The target is a DUF4939 domain-containing protein from Austropuccinia psidii MF-1, or possibly one domain of it: MKAPEFFDGTQPFKVRSFIQSCQLIFHNDTVNFSQDRKKVLYATSFLIGRAEKWMEPYLFNLTNQDPRYLLNYWTLFESQLFTLFGDPNEVR

Our starting binder is this nanobody, numbered sequentially: QVQLQESGGGLVQAGGSLRLSCAASGSISSIDVMGWYRQAPGKQREFVAISIRQKNFYAGSVKGRFTISRDNAKNTVYLQMNSLEPEDTAVYYCNVDADDDDYWGQGTQVTVSA

Structure prediction before any mutation:
């Protein structure tokens, strides 16, 4: 199974392919990825540059105490990635 | 179930170095995340360093001075702390995300004297 390419947030057209690569990994290992938190942490391990800097505050508190929702919900992580680094002219 | 054993804390003078270790044992099929947090007296626990699979992240206050590393064969995470400052004084906690659960060590005291 091919791991995702590292994602630096500088090439908006790559957001979709990065997400799709992660999702393929999740679908082929549903036991390990039964929780969205594990999915978000997996994707986070491939972030570099600007994308890494965006994610760092959320990693600041990995306990359930820190709210930010982002680490616990794949759909929110995905939505934020498209919003922050995606192509503003792309509808989906 | 996972048990964590921290070691390596102690008293050191400013400018010195310490290396913390945290070994995970028990029924473990996979470990995704290993890391270090710290809590100074009267303060909230704060992030120090975390290793997620093949990538390491550091708090800004420790970048360049601390290095996290893992030995996956031993399920052990290390924190090499160089150029220690009095503000690094805290209880350091190992944190491991394994088998759908989040585990914490009892903590090891690090004290940096001026």
């Amino acid at each position: 199974m091919k791991a995702p390419e590292f994602f630096d947030g500088t090439q908006p057209f790559k957001v979709r392919s990065f997400i799709q690569s992660c999702q393929l990994i999740f679908h082929n290992d549903t036991v390990n990825f039964s929780q969205d938190r594990k999915k978000v942490l997996y994707a986070t391990s491939f972030l570099i540059g600007r994308a890494e800097k965006w994610m760092e505050p959320y990693l600041f508190n990995l306990t359930n105490q820190d709210p930010r929702y982002l680490l616990n919900y794949w759909t929110l992580f995905e939505s934020q990635l498209f919003t922050l680094f995606g192509d503003p002219n792309e509808v989906r | 179930q996972v048990q964590l054993q921290e070691s390596g804390g102690g008293l050191v003078q400013a400018g010195g170095s310490l290396r913390l270790s945290c070994a995970a044992s028990g029924s473990i099929s996979s470990i995704d995340v290993m890391g270090w947090y710290r809590q100074a007296p009267g303060k909230q626990r704060e992030f120090v360093a975390i290793s997620i699979r093949q990538k390491n992240f550091y708090a800004g206050s420790v970048k360049g001075r601390f290095t996290i590393s893992r030995d996956n064969a031993k399920n052990t995470v290390y924190l090499q702390m160089n150029s220690l400052e009095p503000e690094d004084t805290a209880v350091y906690y190992c944190n491991v995300d394994a088998d759908d659960d989040d585990y914490w060590g009892q903590g090891t005291q690090v004290t940096v004297s001026a």

The site is mostly helical. The target offers positive charges at Arg37 and Lys38, negative ones at Glu52 and Glu56, and hydrophobic surface at Leu41, Tyr42, Leu59 and Phe60, with Gln35, Leu62 and Thr63 in loops. The nanobody meets it with all three CDRs and some framework.

Everything here is computed rather than measured: a model predicts each structure, and its assessment of the interface decides each outcome. Every step changes the best nanobody so far, the template, and is compared with it.

## Step 1: Position 53

We begin with R53F in CDR2, and predicted binding is improved. Arg53 rests only on the target's Tyr42, whereas phenylalanine also lies against Lys38, Leu41 and Ser45. A ring probably suits this largely nonpolar patch better than another positive charge beside Lys38. Although the binder's Asp97 loses its salt bridge to target Arg37, this becomes the template.

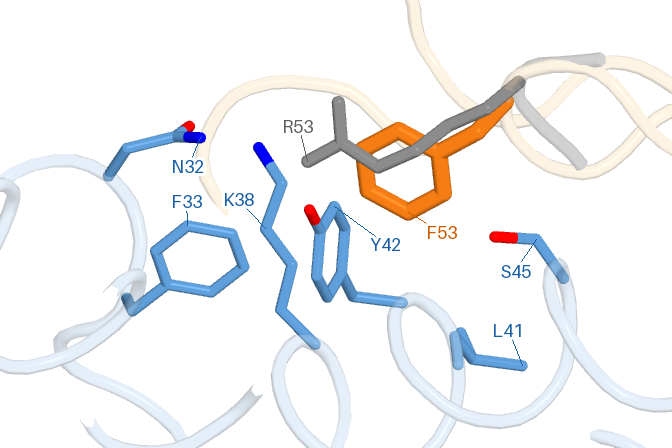
R53F among target Lys38, Leu41, Tyr42 and Ser45, with the old side chain gray, the new one orange and target residues blue. Only one of the repeated predictions is pictured each time, with dashes for its possible hydrogen bonds; a bond that most other predictions lack is treated as absent in the text.

## Step 2: Positions 52 and 53

With I52L and F53L, the design ranks lower. In the template, Ile52 touches target Leu41, Ser45 and Leu59, next door to the Phe53 patch. The model cannot place the variant reliably, so we have no new contacts to inspect. Both positions stay hydrophobic, which suggests that shape matters too, but either change could be responsible.

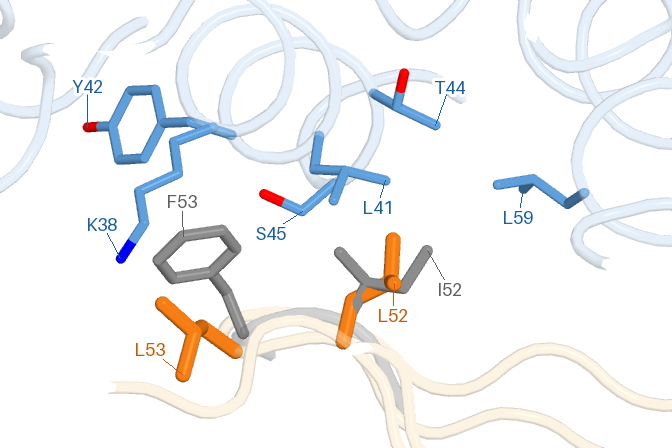
I52L and F53L near target Leu41, Tyr42, Ser45 and Leu59.

## Step 3: Positions 55, 57 and 59

Next come K55W, F57D and A59S, and the predicted effect is strongly negative. Lys55 forms a salt bridge with target Glu52, Phe57 covers target Thr44, Glu52 and Leu59, and Ala59 grazes target Phe60. No dependable complex emerges for the variant. Removing a positive partner of Glu52 while placing an acid beside it is a plausible cause, though the changes cannot be separated.

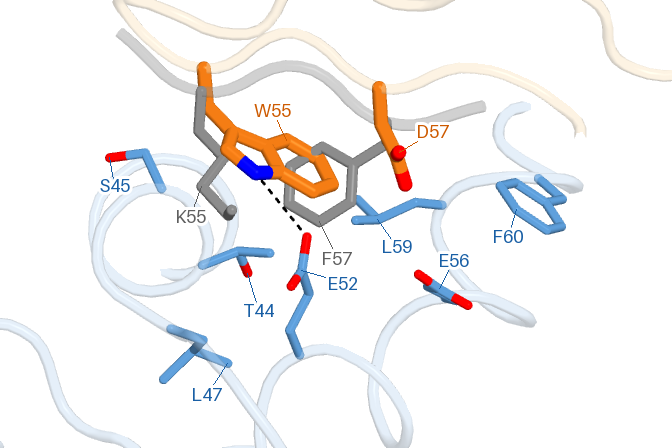
K55W and F57D near target Thr44, Glu52, Glu56 and Leu59.

## Step 4: Position 32

D32Y, in CDR1, is predicted to be advantageous. Aspartate pairs with target Lys38 by charge, while tyrosine lies against both Lys38 and Leu41. CDR3 also adjusts: Asp99 takes over the Lys38 salt bridge and makes a backbone hydrogen bond to target Gln35, and Asp97 regains Arg37, though Asp100 packs less against Gln35. The binder seems to gain packing while keeping its charge pairing. We carry Tyr32 forward.

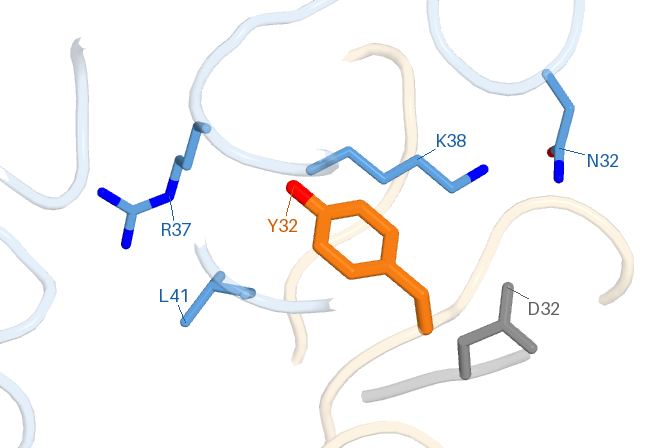
D32Y beside target Arg37, Lys38 and Leu41.

## Step 5: Positions 32, 56 and 99

Y32H, N56L and D99N make the nanobody less likely to bind, by the model. Histidine keeps target Lys38 but loses Leu41, and position 56 only brushes target Glu52 either way. Asn99 holds neither Gln35 nor Lys38. The binder's Asp100 picks up Lys38, but Asp97 lets go of Arg37. Lost packing and lost charge may both contribute.

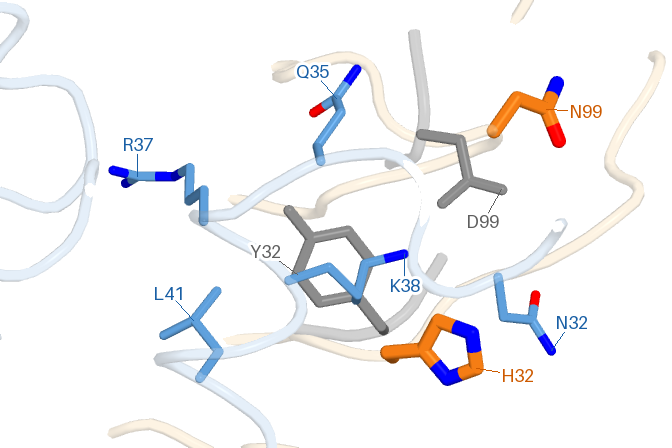
Y32H and D99N near target Gln35, Arg37, Lys38 and Leu41.

## Step 6: Positions 32 and 52

Y32F with I52P ranks far lower. Both original residues touch target Leu41, and the variant's placement is too uncertain to show what replaces those contacts. Proline restricts the backbone and could distort CDR2, but we cannot rule out a role for the missing tyrosine hydroxyl.

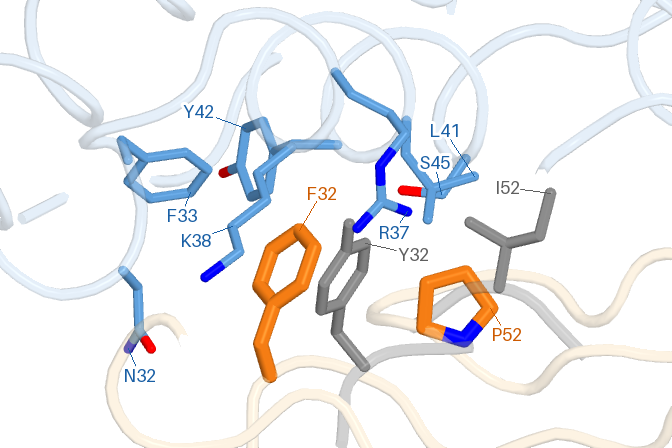
Y32F and I52P near target Lys38, Leu41 and Tyr42.

## Step 7: Positions 32, 52 and 57

For Y32N, I52M and F57W, predicted binding is reduced. Asn32 hydrogen-bonds to target Lys38 but gives up Leu41. Met52 also leaves Leu41, touching Thr44, Ser45 and Leu59, while Trp57 extends its position's reach to target Glu56. The new contacts may not make up for uncovering Leu41.

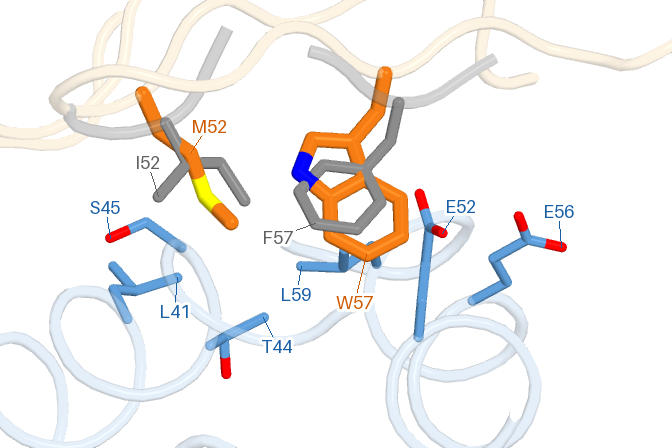
I52M and F57W near target Leu41, Thr44, Glu56 and Leu59.

## Step 8: Positions 52 and 102

I52V and D102N together have a positive predicted effect. The shorter valine keeps target Leu41 and releases Leu59. Asp102 has no lasting contact, and asparagine only skims target Arg37 and Thr63. These contacts do not explain the gain, and neither change can claim it alone. Both enter the template.

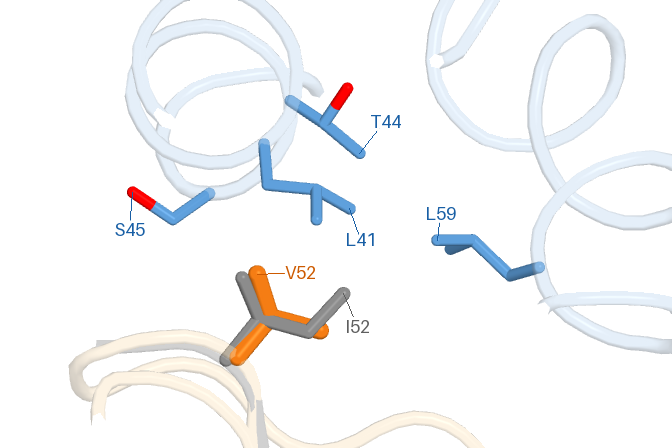
I52V near target Leu41, Thr44, Ser45 and Leu59.

## Step 9: Position 33

V33I is predicted to be damaging. Valine sits lightly against target Leu41 and Leu62, and isoleucine packs more fully on Leu41. The binder's Gln54 gains a hydrogen bond to target Ser45, but Tyr32 loses Leu41. Perhaps the extra bulk displaces a more useful neighbor.

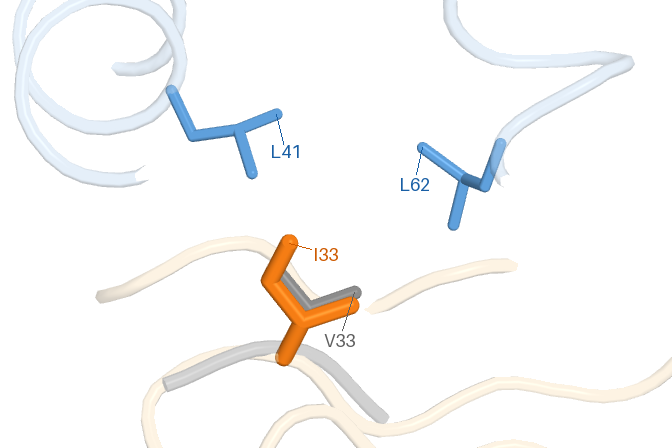
V33I beside target Leu41 and Leu62.

## Step 10: Position 53

With F53N, predicted binding is sharply reduced. Phenylalanine spans target Lys38, Leu41 and Tyr42, whereas asparagine reaches only Ser45. The binder's Tyr32 and Val33 gain some packing, but Asp99 loses both Gln35 and Lys38. A small polar group apparently cannot fill this patch, and the disturbance reaches CDR3.

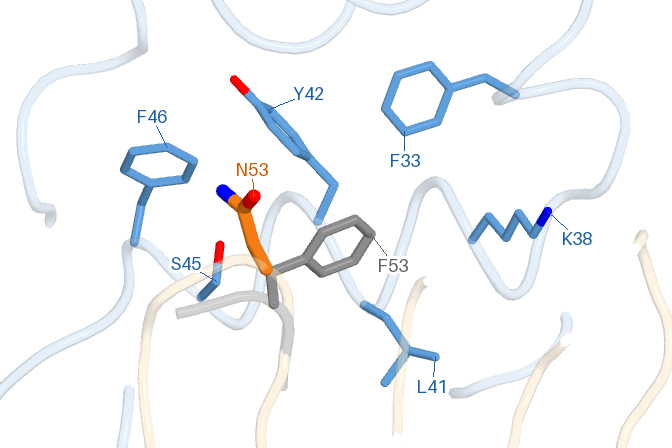
F53N among target Lys38, Leu41, Tyr42 and Ser45.

## Step 11: Position 53

F53V leaves the design much less likely to bind, by the model. Of the ring's partners, valine retains only target Tyr42, and the binder's Asp99 again loses its contacts. Since valine is nonpolar, the inference is that this position needs the breadth of a ring as well as hydrophobicity. That also fits the arginine, leucine and asparagine results.

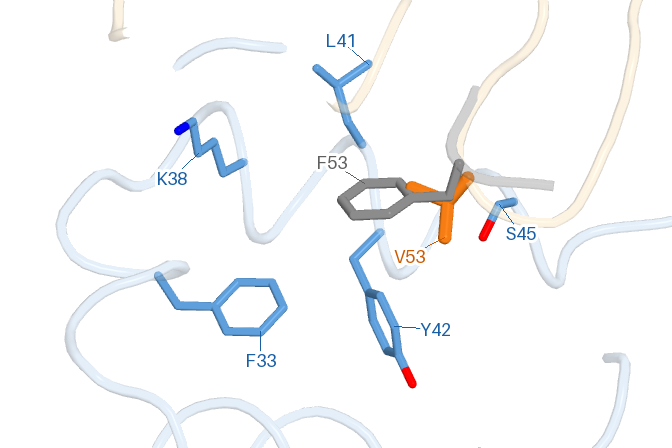
F53V among target Lys38, Leu41 and Tyr42.

## Step 12: Positions 52, 57 and 97

The combination V52T, F57Y and D97W ranks lower. Threonine loses target Leu41 and hardly meets Ser45. Tyr57 keeps Glu52 and Leu59, adding a hydrogen bond to the target backbone at Thr44. Trp97 lies against target Arg37, Leu62 and Thr63 but cannot form a salt bridge, and Asp99 loses its bridge to Lys38. Those losses may outweigh the additions.

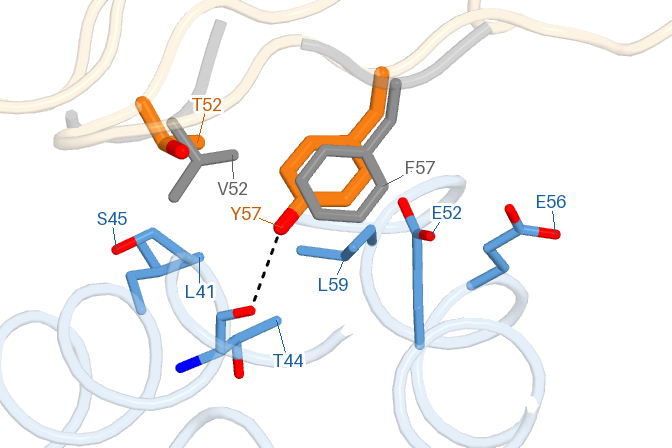
V52T and F57Y near target Leu41, Thr44, Glu52 and Leu59.

## Step 13: Positions 50 and 54

I50L and Q54I leave predicted binding essentially unchanged. Position 50 trades target Leu62 for Leu59, one leucine for another. Gln54 has no persistent partner, while isoleucine reaches target Phe6 and Phe46. That extra contact brings no evident net benefit, so the template stays.

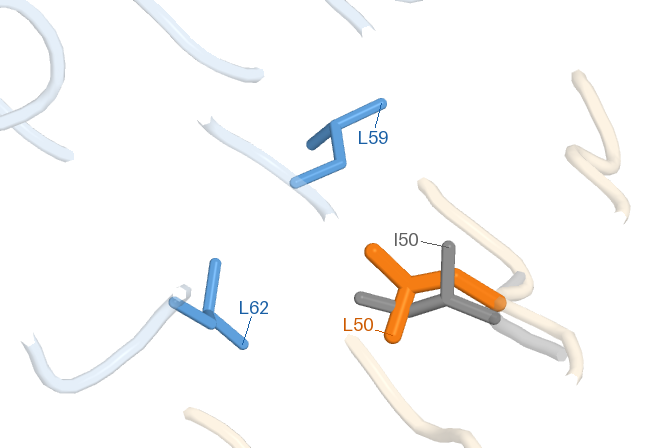
I50L beside target Leu59 and Leu62.

## Step 14: Positions 54 and 101

For Q54I with D101N, the predicted effect is negative. Ile54 again meets target Phe6 and Phe46, and position 101 has no stable contact before or after, so the contacts offer no explanation. Losing an acid may matter at a distance, though this variant also lacks the Leu50 of step 13.

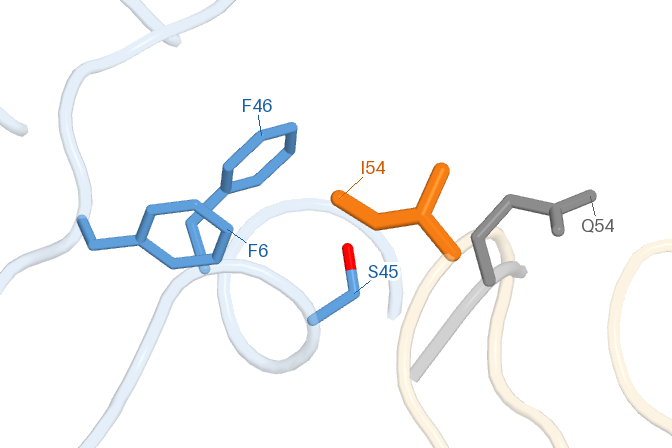
Q54I near target Phe6, Ser45 and Phe46.

## Step 15: Positions 58, 95 and 97

Y58V, N95F and D97I are predicted to be tolerated, without a gain. Position 58 stays marginal. Phe95 settles against target Leu62 and Thr63, which asparagine only grazes, and Ile97 replaces the Arg37 salt bridge with packing on Arg37 and Leu62. The binder's Asn102 hydrogen-bonds to Arg37, while Asp99 loses Gln35 and Lys38. Gains and losses appear to cancel, and we keep the template.

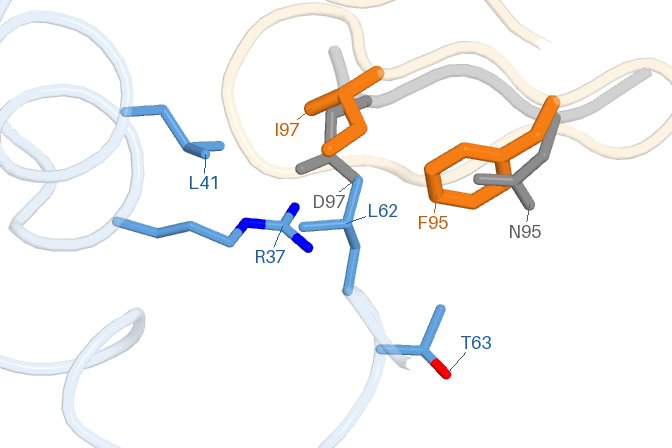
N95F and D97I near target Arg37, Leu62 and Thr63.

## Step 16: Positions 52 and 57

V52I with F57T is predicted to be damaging. Isoleucine restores contact with target Leu59, but threonine scarcely reaches Glu52 and Leu59, which phenylalanine covers. Losing the ring may hurt, but V52I also undoes part of step 8, so the cause stays open.

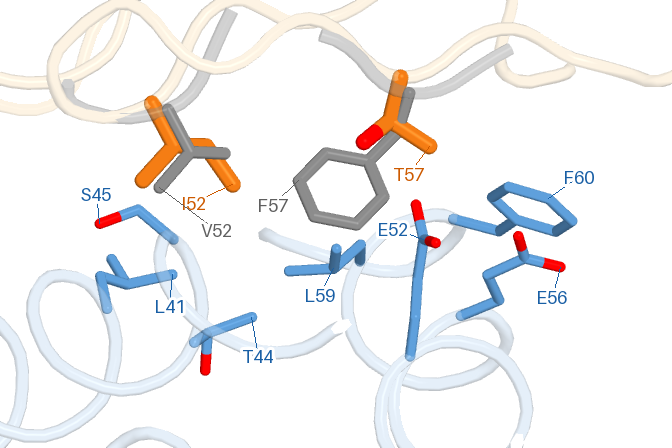
V52I and F57T near target Leu41, Glu52 and Leu59.

## Step 17: Positions 50, 54 and 97

With I50L, Q54I and D97E, the design ranks higher. Leu50 again moves from target Leu62 to Leu59, while Ile54 finds no steady partner this time. Glu97 keeps the salt bridge to target Arg37 and also packs against it, and the binder's Asn102 settles on target Thr63. Because I50L and Q54I were neutral together in step 13, the gain points to D97E, at least in their company. Its extra methylene probably allows a closer fit. All three changes are kept.

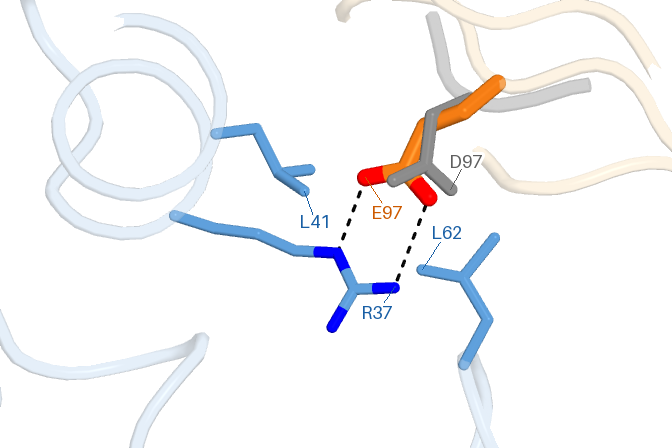
D97E near target Arg37, Leu41 and Leu62.

## What this target wants

The best design carries D32Y, I50L, I52V, R53F, Q54I, D97E and D102N. It ranks far higher than the start, with a confidently predicted interface: QVQLQESGGGLVQAGGSLRLSCAASGSISSIYVMGWYRQAPGKQREFVALSVFIKNFYAGSVKGRFTISRDNAKNTVYLQMNSLEPEDTAVYYCNVEADDDNYWGQGTQVTVSA

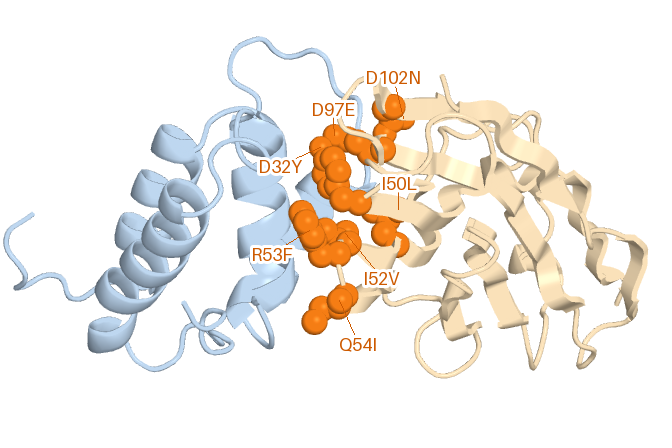
The whole final complex, with the target pale blue, the binder pale orange and side chains that differ from the start as orange spheres.

The predictions favor aromatic cover over the target's Lys38, Leu41 and Tyr42. Binder Phe53 has the clearest support, joined by Tyr32, with a compact valine at 52 against Leu41. Next to them, Phe57, Leu50 and framework Tyr37 and Phe47 surround target Leu59 and Phe60, while Asn102 and Trp104 rest on Thr63, though none of these is tested alone.

Around that packing, the favored design matches charges: binder Glu97 with target Arg37, Asp99 with Lys38, and Lys55 with Glu52. Hydrophobic packing from CDR3 can offset lost salt bridges, but gives no predicted gain here.

The model disfavors small replacements at binder position 53 and isoleucine at 33. With less certainty, since they come from combined changes, it also argues against proline at 52, an acid or small residue at 57, and anything that takes Tyr32 off target Leu41.